Minibinder substitutions against a death-on-curing family toxin

The binder covers a broad, mostly helical surface of a death-on-curing family toxin from a Phyllobacteriaceae type II toxin-antitoxin system. Nonpolar patches alternate with charged side chains across this surface, and loops offer exposed backbone for hydrogen bonds. The 87-residue minibinder reaches it with helices 2 through 5 and the adjoining loops. All structures here are predicted, and every change in binding is a computational model's assessment of those structures rather than a measurement.

Target sequence: MAGAKEPNWVPSSAAIGISLESHRLFGGAPPDIADDNRLNAALFRPVNKWLYETPSPDLFDLAAAYCFGIATTHPFTDGNKRVAYLVAVSFLQRNGVTCAPDQRDIFTMIMGVADGSVDEKTLADWFRKNEKPSERR

Starting binder, the first baseline: NSELYRALKEKLKRLLKDPKASPKEIMKVARELAKVGGESPADVFEDVFVFDDAREWLPIVRKLLRQLMEDAAKDPDPKAFWRGILR

Computed backbone of the complex, before any changes:
Amino acid sequence: MAGAKEPNWVPSSAAIGISLESHRLFGGAPPDIADDNRLNAALFRPVNKWLYETPSPDLFDLAAAYCFGIATTHPFTDGNKRVAYLVAVSFLQRNGVTCAPDQRDIFTMIMGVADGSVDEKTLADWFRKNEKPSERR
Amino acid sequence: NSELYRALKEKLKRLLKDPKASPKEIMKVARELAKVGGESPADVFEDVFVFDDAREWLPIVRKLLRQLMEDAAKDPDPKAFWRGILR
Repeated sequence: MAGAKEPNWVPSSAAIGISLESHRLFGGAPPDIADDNRLNAALFRPVNKWLYETPSPDLFDLAAAYCFGIATTHPFTDGNKRVAYLVAVSFLQRNGVTCAPDQRDIFTMIMGVADGSVDEKTLADWFRKNEKPSERR
Repeated sequence: NSELYRALKEKLKRLLKDPKASPKEIMKVARELAKVGGESPADVFEDVFVFDDAREWLPIVRKLLRQLMEDAAKDPDPKAFWRGILR
């Protein structure tokens, strides 16, 4: 029924583009996909959450699902932490939400996701509290 | 050679339109096209996006990355973290 508007989902081509852009700017090993199935699963995880989870997830829950899935399952050969964060905030921006945490805070949170000290719900709350107002003028 | 460049570009366009295309194959062709053209893989990938559903995403990503680079330039430690730790 007429519930929340379906979000604009991140396609695999956008995730690939993010990986290529991240590598151009920050270097590292040449970008490649480690496993097609891992990437496809990571990108579908928030779609599944939106379709079936109760109570209904908000955009920050979905951004956290993107970030957590990529950072922990490593669909790319390198740069998974950077791509995980960039996919999540790009998703939010594509859906009308600006999220701009302090840069050192980004490193602490994403390292914590990768090492298991930060869970997905904590990550969602962190994105939520870092929402910035849309530019009015 | 310009003929090889055009053939790879057309292959990438076909892969991006195919919903069953392997992300790994897409990445491989983009890197190959960039090598032949002497370009970055990011730039050749954007050129092909004109006809893809993802075309609305790359401007967002580039704006976000530009803002992060501007902020990182004010503090060398965050720049080092992006390059070394947050991989």

M69W leaves the calculation essentially unchanged, and the baseline keeps its methionine. In binder helix 4, both Met69 and Trp69 rest against target Phe26, so the larger ring finds no new partner. Elsewhere, binder Trp82 loses a backbone hydrogen bond to target Arg82.

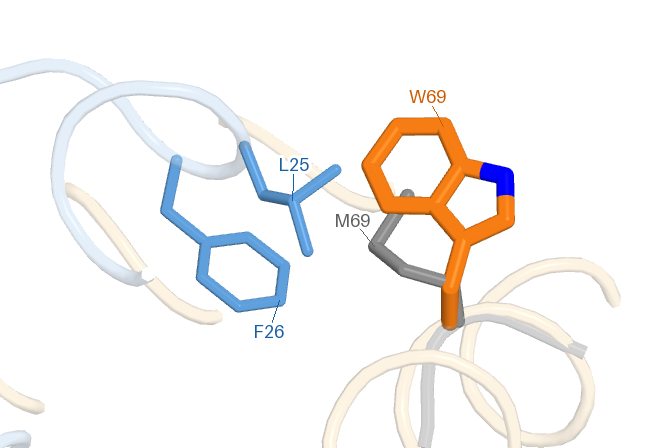
M69W beside target Leu25 and Phe26, with the old side chain in gray, the new one in orange and target residues in blue. Here and below, any dashes link polar atoms that lie close in one sampled model; the text follows the consensus of the predictions, so the two can differ.

W57V is favored by the calculation and becomes the baseline. Binder Trp57, early in helix 4, spreads over target Trp9, Val10, Pro11, Ala14, Ser90, Phe91 and Arg94. Valine keeps only Ala14 and Arg94 and adds target Ile18, while the backbone of binder Asp53 gains a hydrogen bond to Arg94. A compact side chain may let the helix and preceding loop settle better, even though it touches less of the target itself.

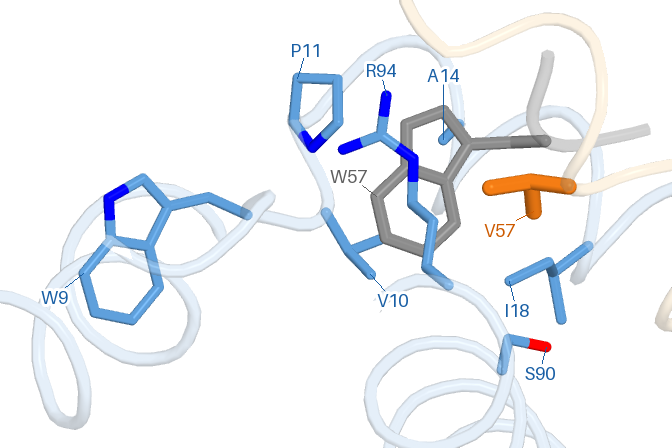
W57V among target Trp9, Pro11, Ala14, Ile18 and Arg94.

A30L+L58M is disfavored by the calculation. Binder Ala30 in helix 2 has no consistent target contact, and leucine only grazes target Ile16 and Leu20. In helix 4, Met58 lies on target Gly17 just as leucine does. Binder Phe45 loses target Ile16, which could reflect crowding by Leu30, but neither substitution is tested alone.

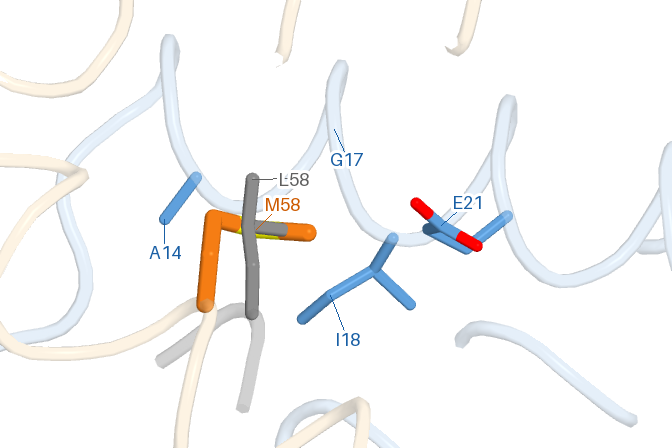
L58M near target Ala14, Gly17, Ile18 and Glu21.

D77E is neutral in the calculation and is not kept. Asp77, in a binder loop, makes no lasting target contact, whereas the longer glutamate forms a salt bridge with target Arg104 and touches Phe107. Losses elsewhere, including binder Phe81 against target Gln103, may offset these gains.

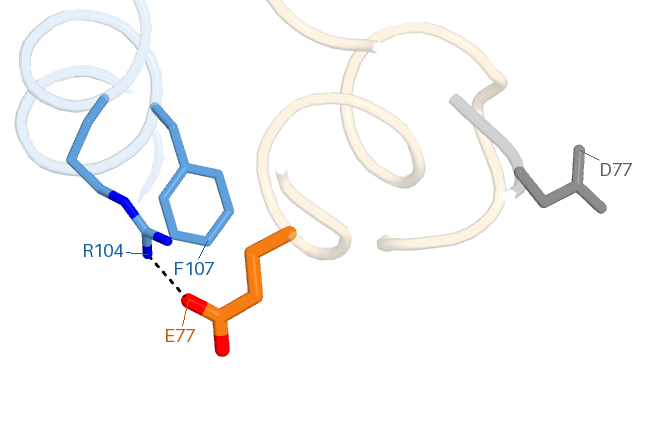
D77E with target Arg104 and Phe107, the old binder superimposed on the new pose.

D53A is strongly disfavored. This binder loop position gives up its backbone hydrogen bond to target Arg94 and touches Pro11 instead, and binder Phe49 comes away from target Ser13 and Ala14. Since alanine has the same backbone groups, the aspartate side chain probably acts indirectly, by shaping the loop.

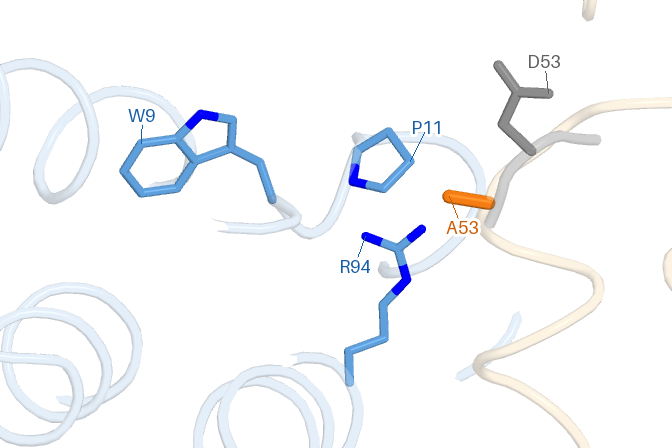
D53A near target Trp9, Pro11 and Arg94.

F45I is heavily disfavored by the calculation. Binder Phe45 in helix 3 covers target Ile16, Gly17 and Leu20, but isoleucine only brushes Ser13, Gly17 and Leu20. Glycine leaves a shallow hollow on a helix surface, which a broad aromatic ring plausibly fills better than a shorter, branched side chain.

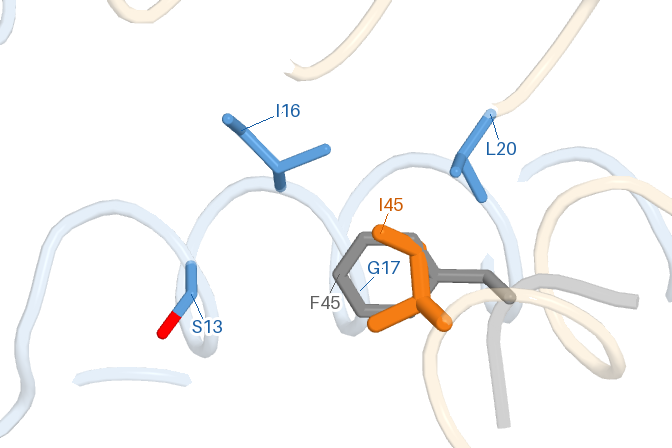
F45I over target Ser13, Ile16, Gly17 and Leu20.

E56Y+R62W is disfavored by a wide margin. Both binder positions lie in helix 4, where Glu56 forms a salt bridge with target Arg94 and Arg62 forms one with target Glu21. Tyr56 has no stable contact, while Trp62 still touches and hydrogen-bonds to Glu21 but offers no opposite charge. Losing the charge pairs is a likely cause, though the share of each is unknown.

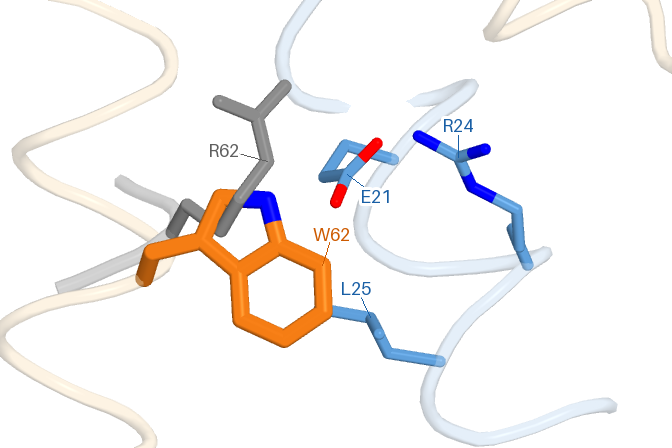
R62W beside target Glu21, Arg24 and Leu25.

The variant P23Y+L65S is strongly disfavored by the calculation. At the start of binder helix 2, Pro23 touches target Asp36 and Leu39. Tyrosine extends this patch and hydrogen-bonds to target Ser12 and Asn40. In helix 4, however, binder Leu65 sits among target Glu21, Leu25, Phe26 and Leu86, and serine retains only Phe26. Vacating that largely nonpolar site may outweigh the new contacts, or the tyrosine may itself fit poorly.

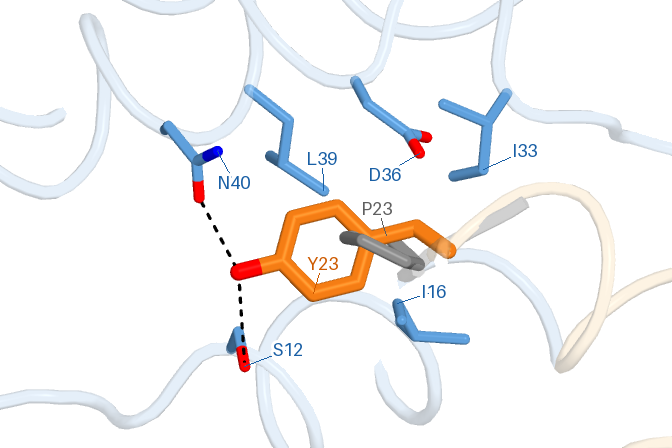
P23Y among target Ser12, Ile16, Ile33, Asp36, Leu39 and Asn40.

S40G+R62P is also sharply disfavored. In the baseline, binder loop residue Ser40 skims target Arg24, and binder Arg62 pairs with target Glu21. The variant cannot be placed reliably on the target, so its contacts are unknown. Proline removes the charge and probably distorts helix 4, while glycine may loosen the loop.

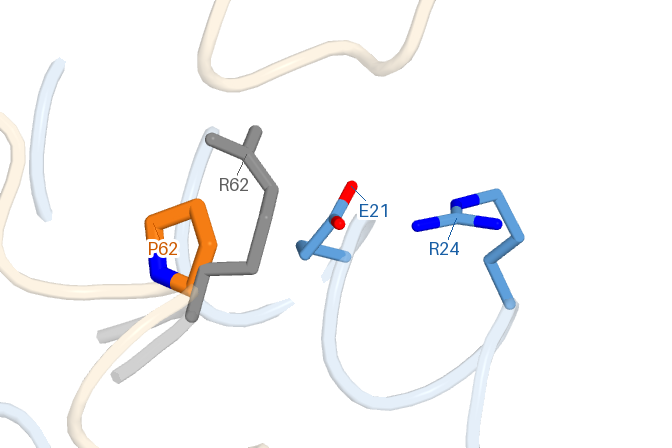
R62P with target Glu21 and Arg24.

P23S+F81D comes out about level, so the baseline stands. Binder Ser23 trades proline's packing on target Asp36 and Leu39 for Ile16 and Ile33. It also makes a backbone hydrogen bond to Asp36, plausibly through the amide hydrogen that proline lacks. In helix 5, Asp81 loses the phenylalanine's contacts with target Gln103, Arg104 and Phe107. A gain and a loss may cancel, or both may be small.

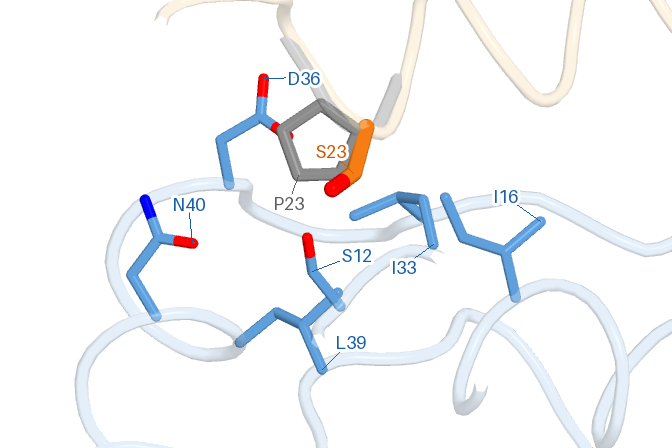
P23S near target Ile16, Ile33, Asp36 and Leu39.

V61A makes little difference to the calculation, and valine stays. Either side chain reaches target Ile18 from binder helix 4. With alanine there, binder Leu58 also meets Ile18, perhaps making up for the lost bulk.

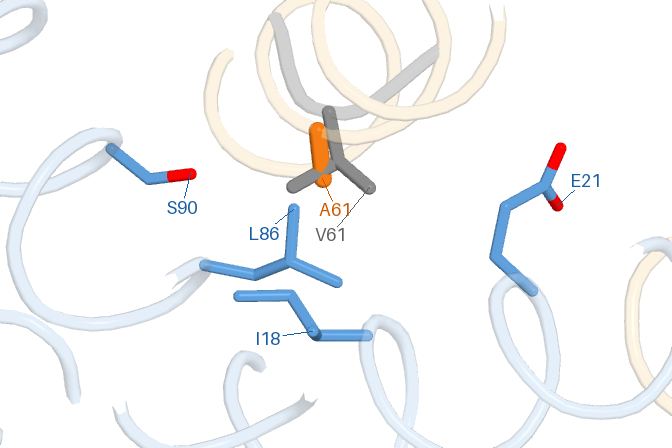
V61A among target Ile18, Glu21, Leu86 and Ser90.

I85L is neither favored nor disfavored and is not adopted. This residue in binder helix 5 shifts from target Phe107 to Lys81 and Arg82, with a backbone hydrogen bond to the latter. Meanwhile binder Arg87 loses its salt bridge to target Asp78, in what looks like an even exchange.

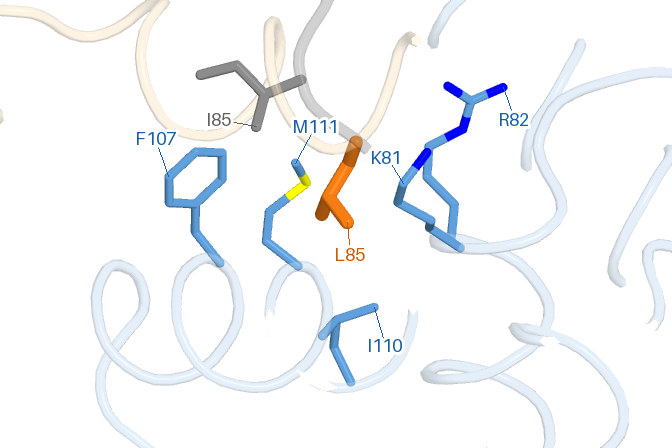
I85L near target Lys81, Arg82, Phe107, Ile110 and Met111.

P23H+R62M is strongly disfavored by the calculation. Binder His23 keeps target Asp36 and Leu39, adds Ile16 and Ile33, and hydrogen-bonds to Asn40 and, through its backbone, to Asp36. Binder Met62 still lies against target Glu21 but cannot form arginine's salt bridge. Tryptophan and proline at position 62 also appear in heavily disfavored variants, which points to the lost charge pair, although each comes with a second substitution.

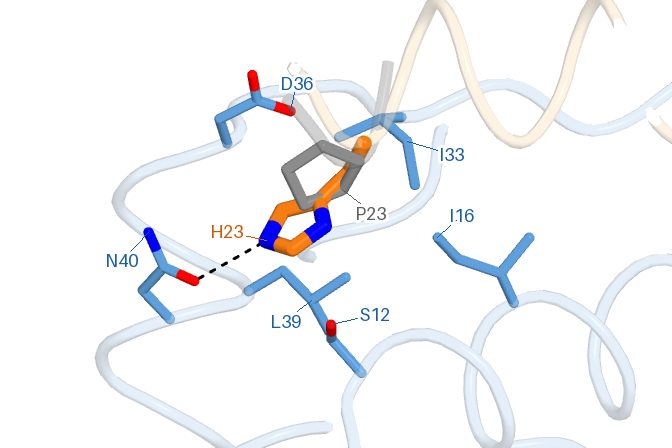
P23H among target Ile16, Ile33, Asp36, Leu39 and Asn40.

L64H+G84E is favored by the calculation, and both substitutions join W57V in the baseline. In binder helix 4, Leu64 touches target Leu86 and Val89. Histidine keeps Val89 and both lies against and hydrogen-bonds to target Tyr85, a suitable partner for a polar ring. Binder Val57, Leu58 and Leu68 also gain contacts, although Asp53 loses its bond to target Arg94. Position 84 in helix 5 has no regular target contact before or after. Glutamate could still stabilize that helix better than glycine, so the credit belongs to the pair.

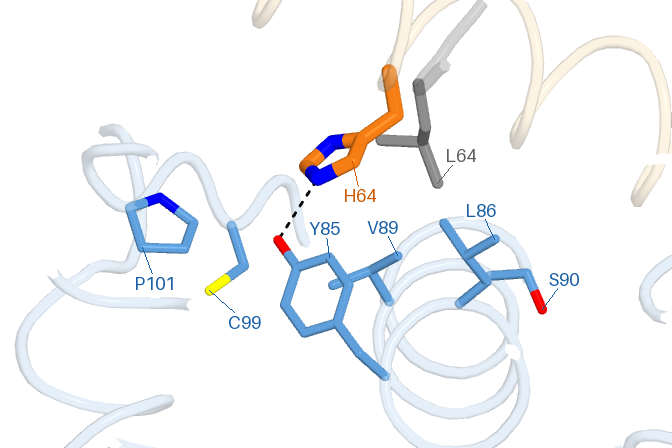
L64H beside target Tyr85, Leu86, Val89 and Ser90.

A54V is strongly disfavored against this new baseline. The binder loop residue moves from target Pro11 onto Ser13 and Ala14. Binder Asp52 loses its hydrogen bond to Ser13, and binder Phe49 loses Ala14. The branched side chain seems to displace its neighbors in a loop with little spare room.

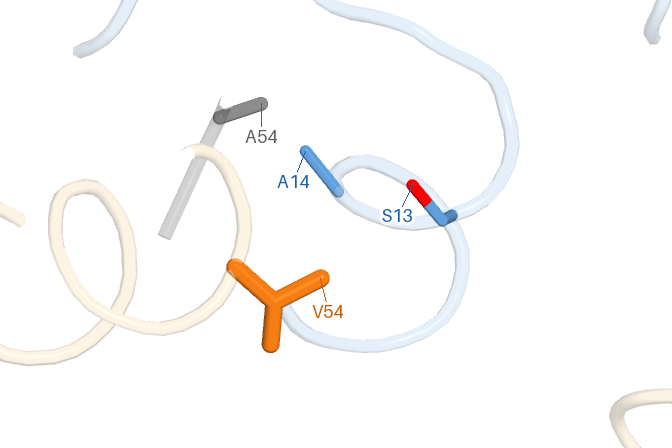
A54V with target Ser13 and Ala14, the old binder superimposed on the new pose.

With D53E+L86G, the design is heavily disfavored. Binder Asp53 now only grazes target Arg94, and glutamate makes no persistent contact. In the binder's tail, Leu86 nestles against target Lys81, Arg82, Ile110 and Met111, whereas glycine offers just a backbone hydrogen bond to Gly79. Binder His64 also loses its bond to target Tyr85. The missing leucine is a plausible cause, but a disturbed loop at position 53 may contribute.

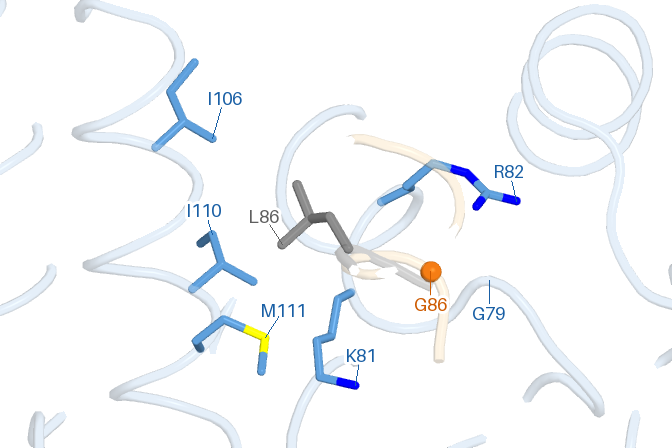
L86G near target Gly79, Lys81, Arg82, Ile110 and Met111.

M27Y is disfavored by the calculation. Binder Met27 in helix 2 sits among target Ile16, Leu20, Pro31, Asp32 and Ile33. Tyrosine keeps these, reaches target Phe76 and hydrogen-bonds to Ser19. However, binder Arg31, Asp52 and Pro78 lose their hydrogen bonds to target Pro31, Ser13 and Gln103, respectively. The rigid ring may fit only by shifting the rest of the binder.

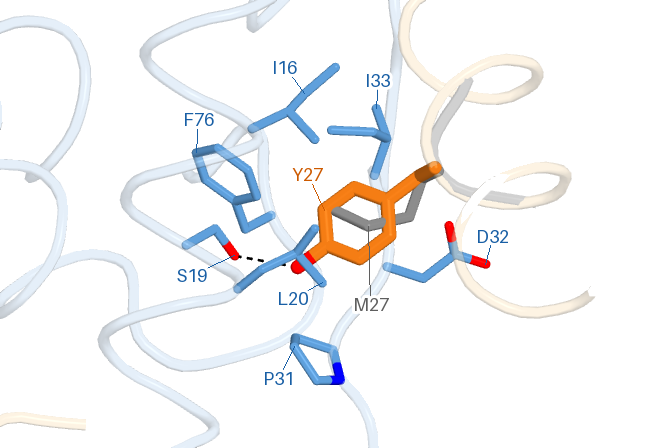
M27Y among target Ile16, Ser19, Leu20, Pro31, Ile33 and Phe76.

The best design overall is W57V+L64H+G84E. The calculation strongly favors it over the starting binder, and its interface is predicted with confidence.

Final binder: NSELYRALKEKLKRLLKDPKASPKEIMKVARELAKVGGESPADVFEDVFVFDDAREVLPIVRKHLRQLMEDAAKDPDPKAFWREILR

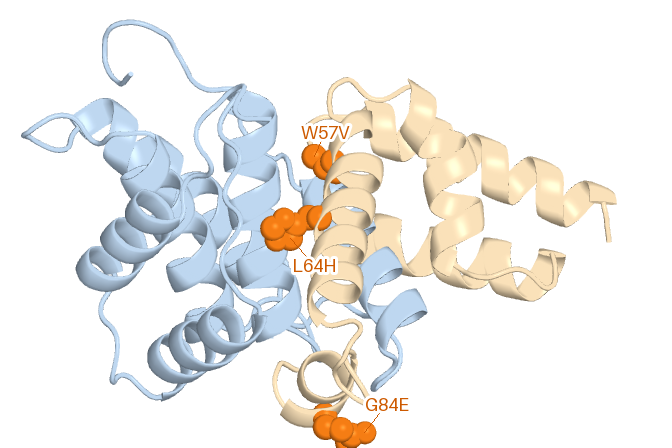
The whole final complex, with the target in pale blue, the binder in pale orange and the side chains that differ from the start as orange spheres.

Along the target helix running from Ser12 to Phe26, the predictions favor a flexible methionine at binder position 27 and an aromatic ring at 45, over target Gly17. In the nearby binder loop they prefer aspartate at 53 and a small alanine at 54, followed in helix 4 by a compact valine rather than tryptophan at 57. Single substitutions support each of these preferences.

The evidence from paired substitutions is less direct. It supports binder Arg62 opposite target Glu21, binder Glu56 opposite target Arg94, and binder leucines at 65 and 86 to cover the nonpolar patches around target Phe26 and Ile110. Binder His64 against target Tyr85 is favored together with binder Glu84. Binder positions 61, 69, 77 and 85 tolerate the substitutions tried. The predictions argue against removing the two charge pairs, stripping the leucines, or adding bulk at 27, 54 or 57, even when the larger side chain touches more of the target.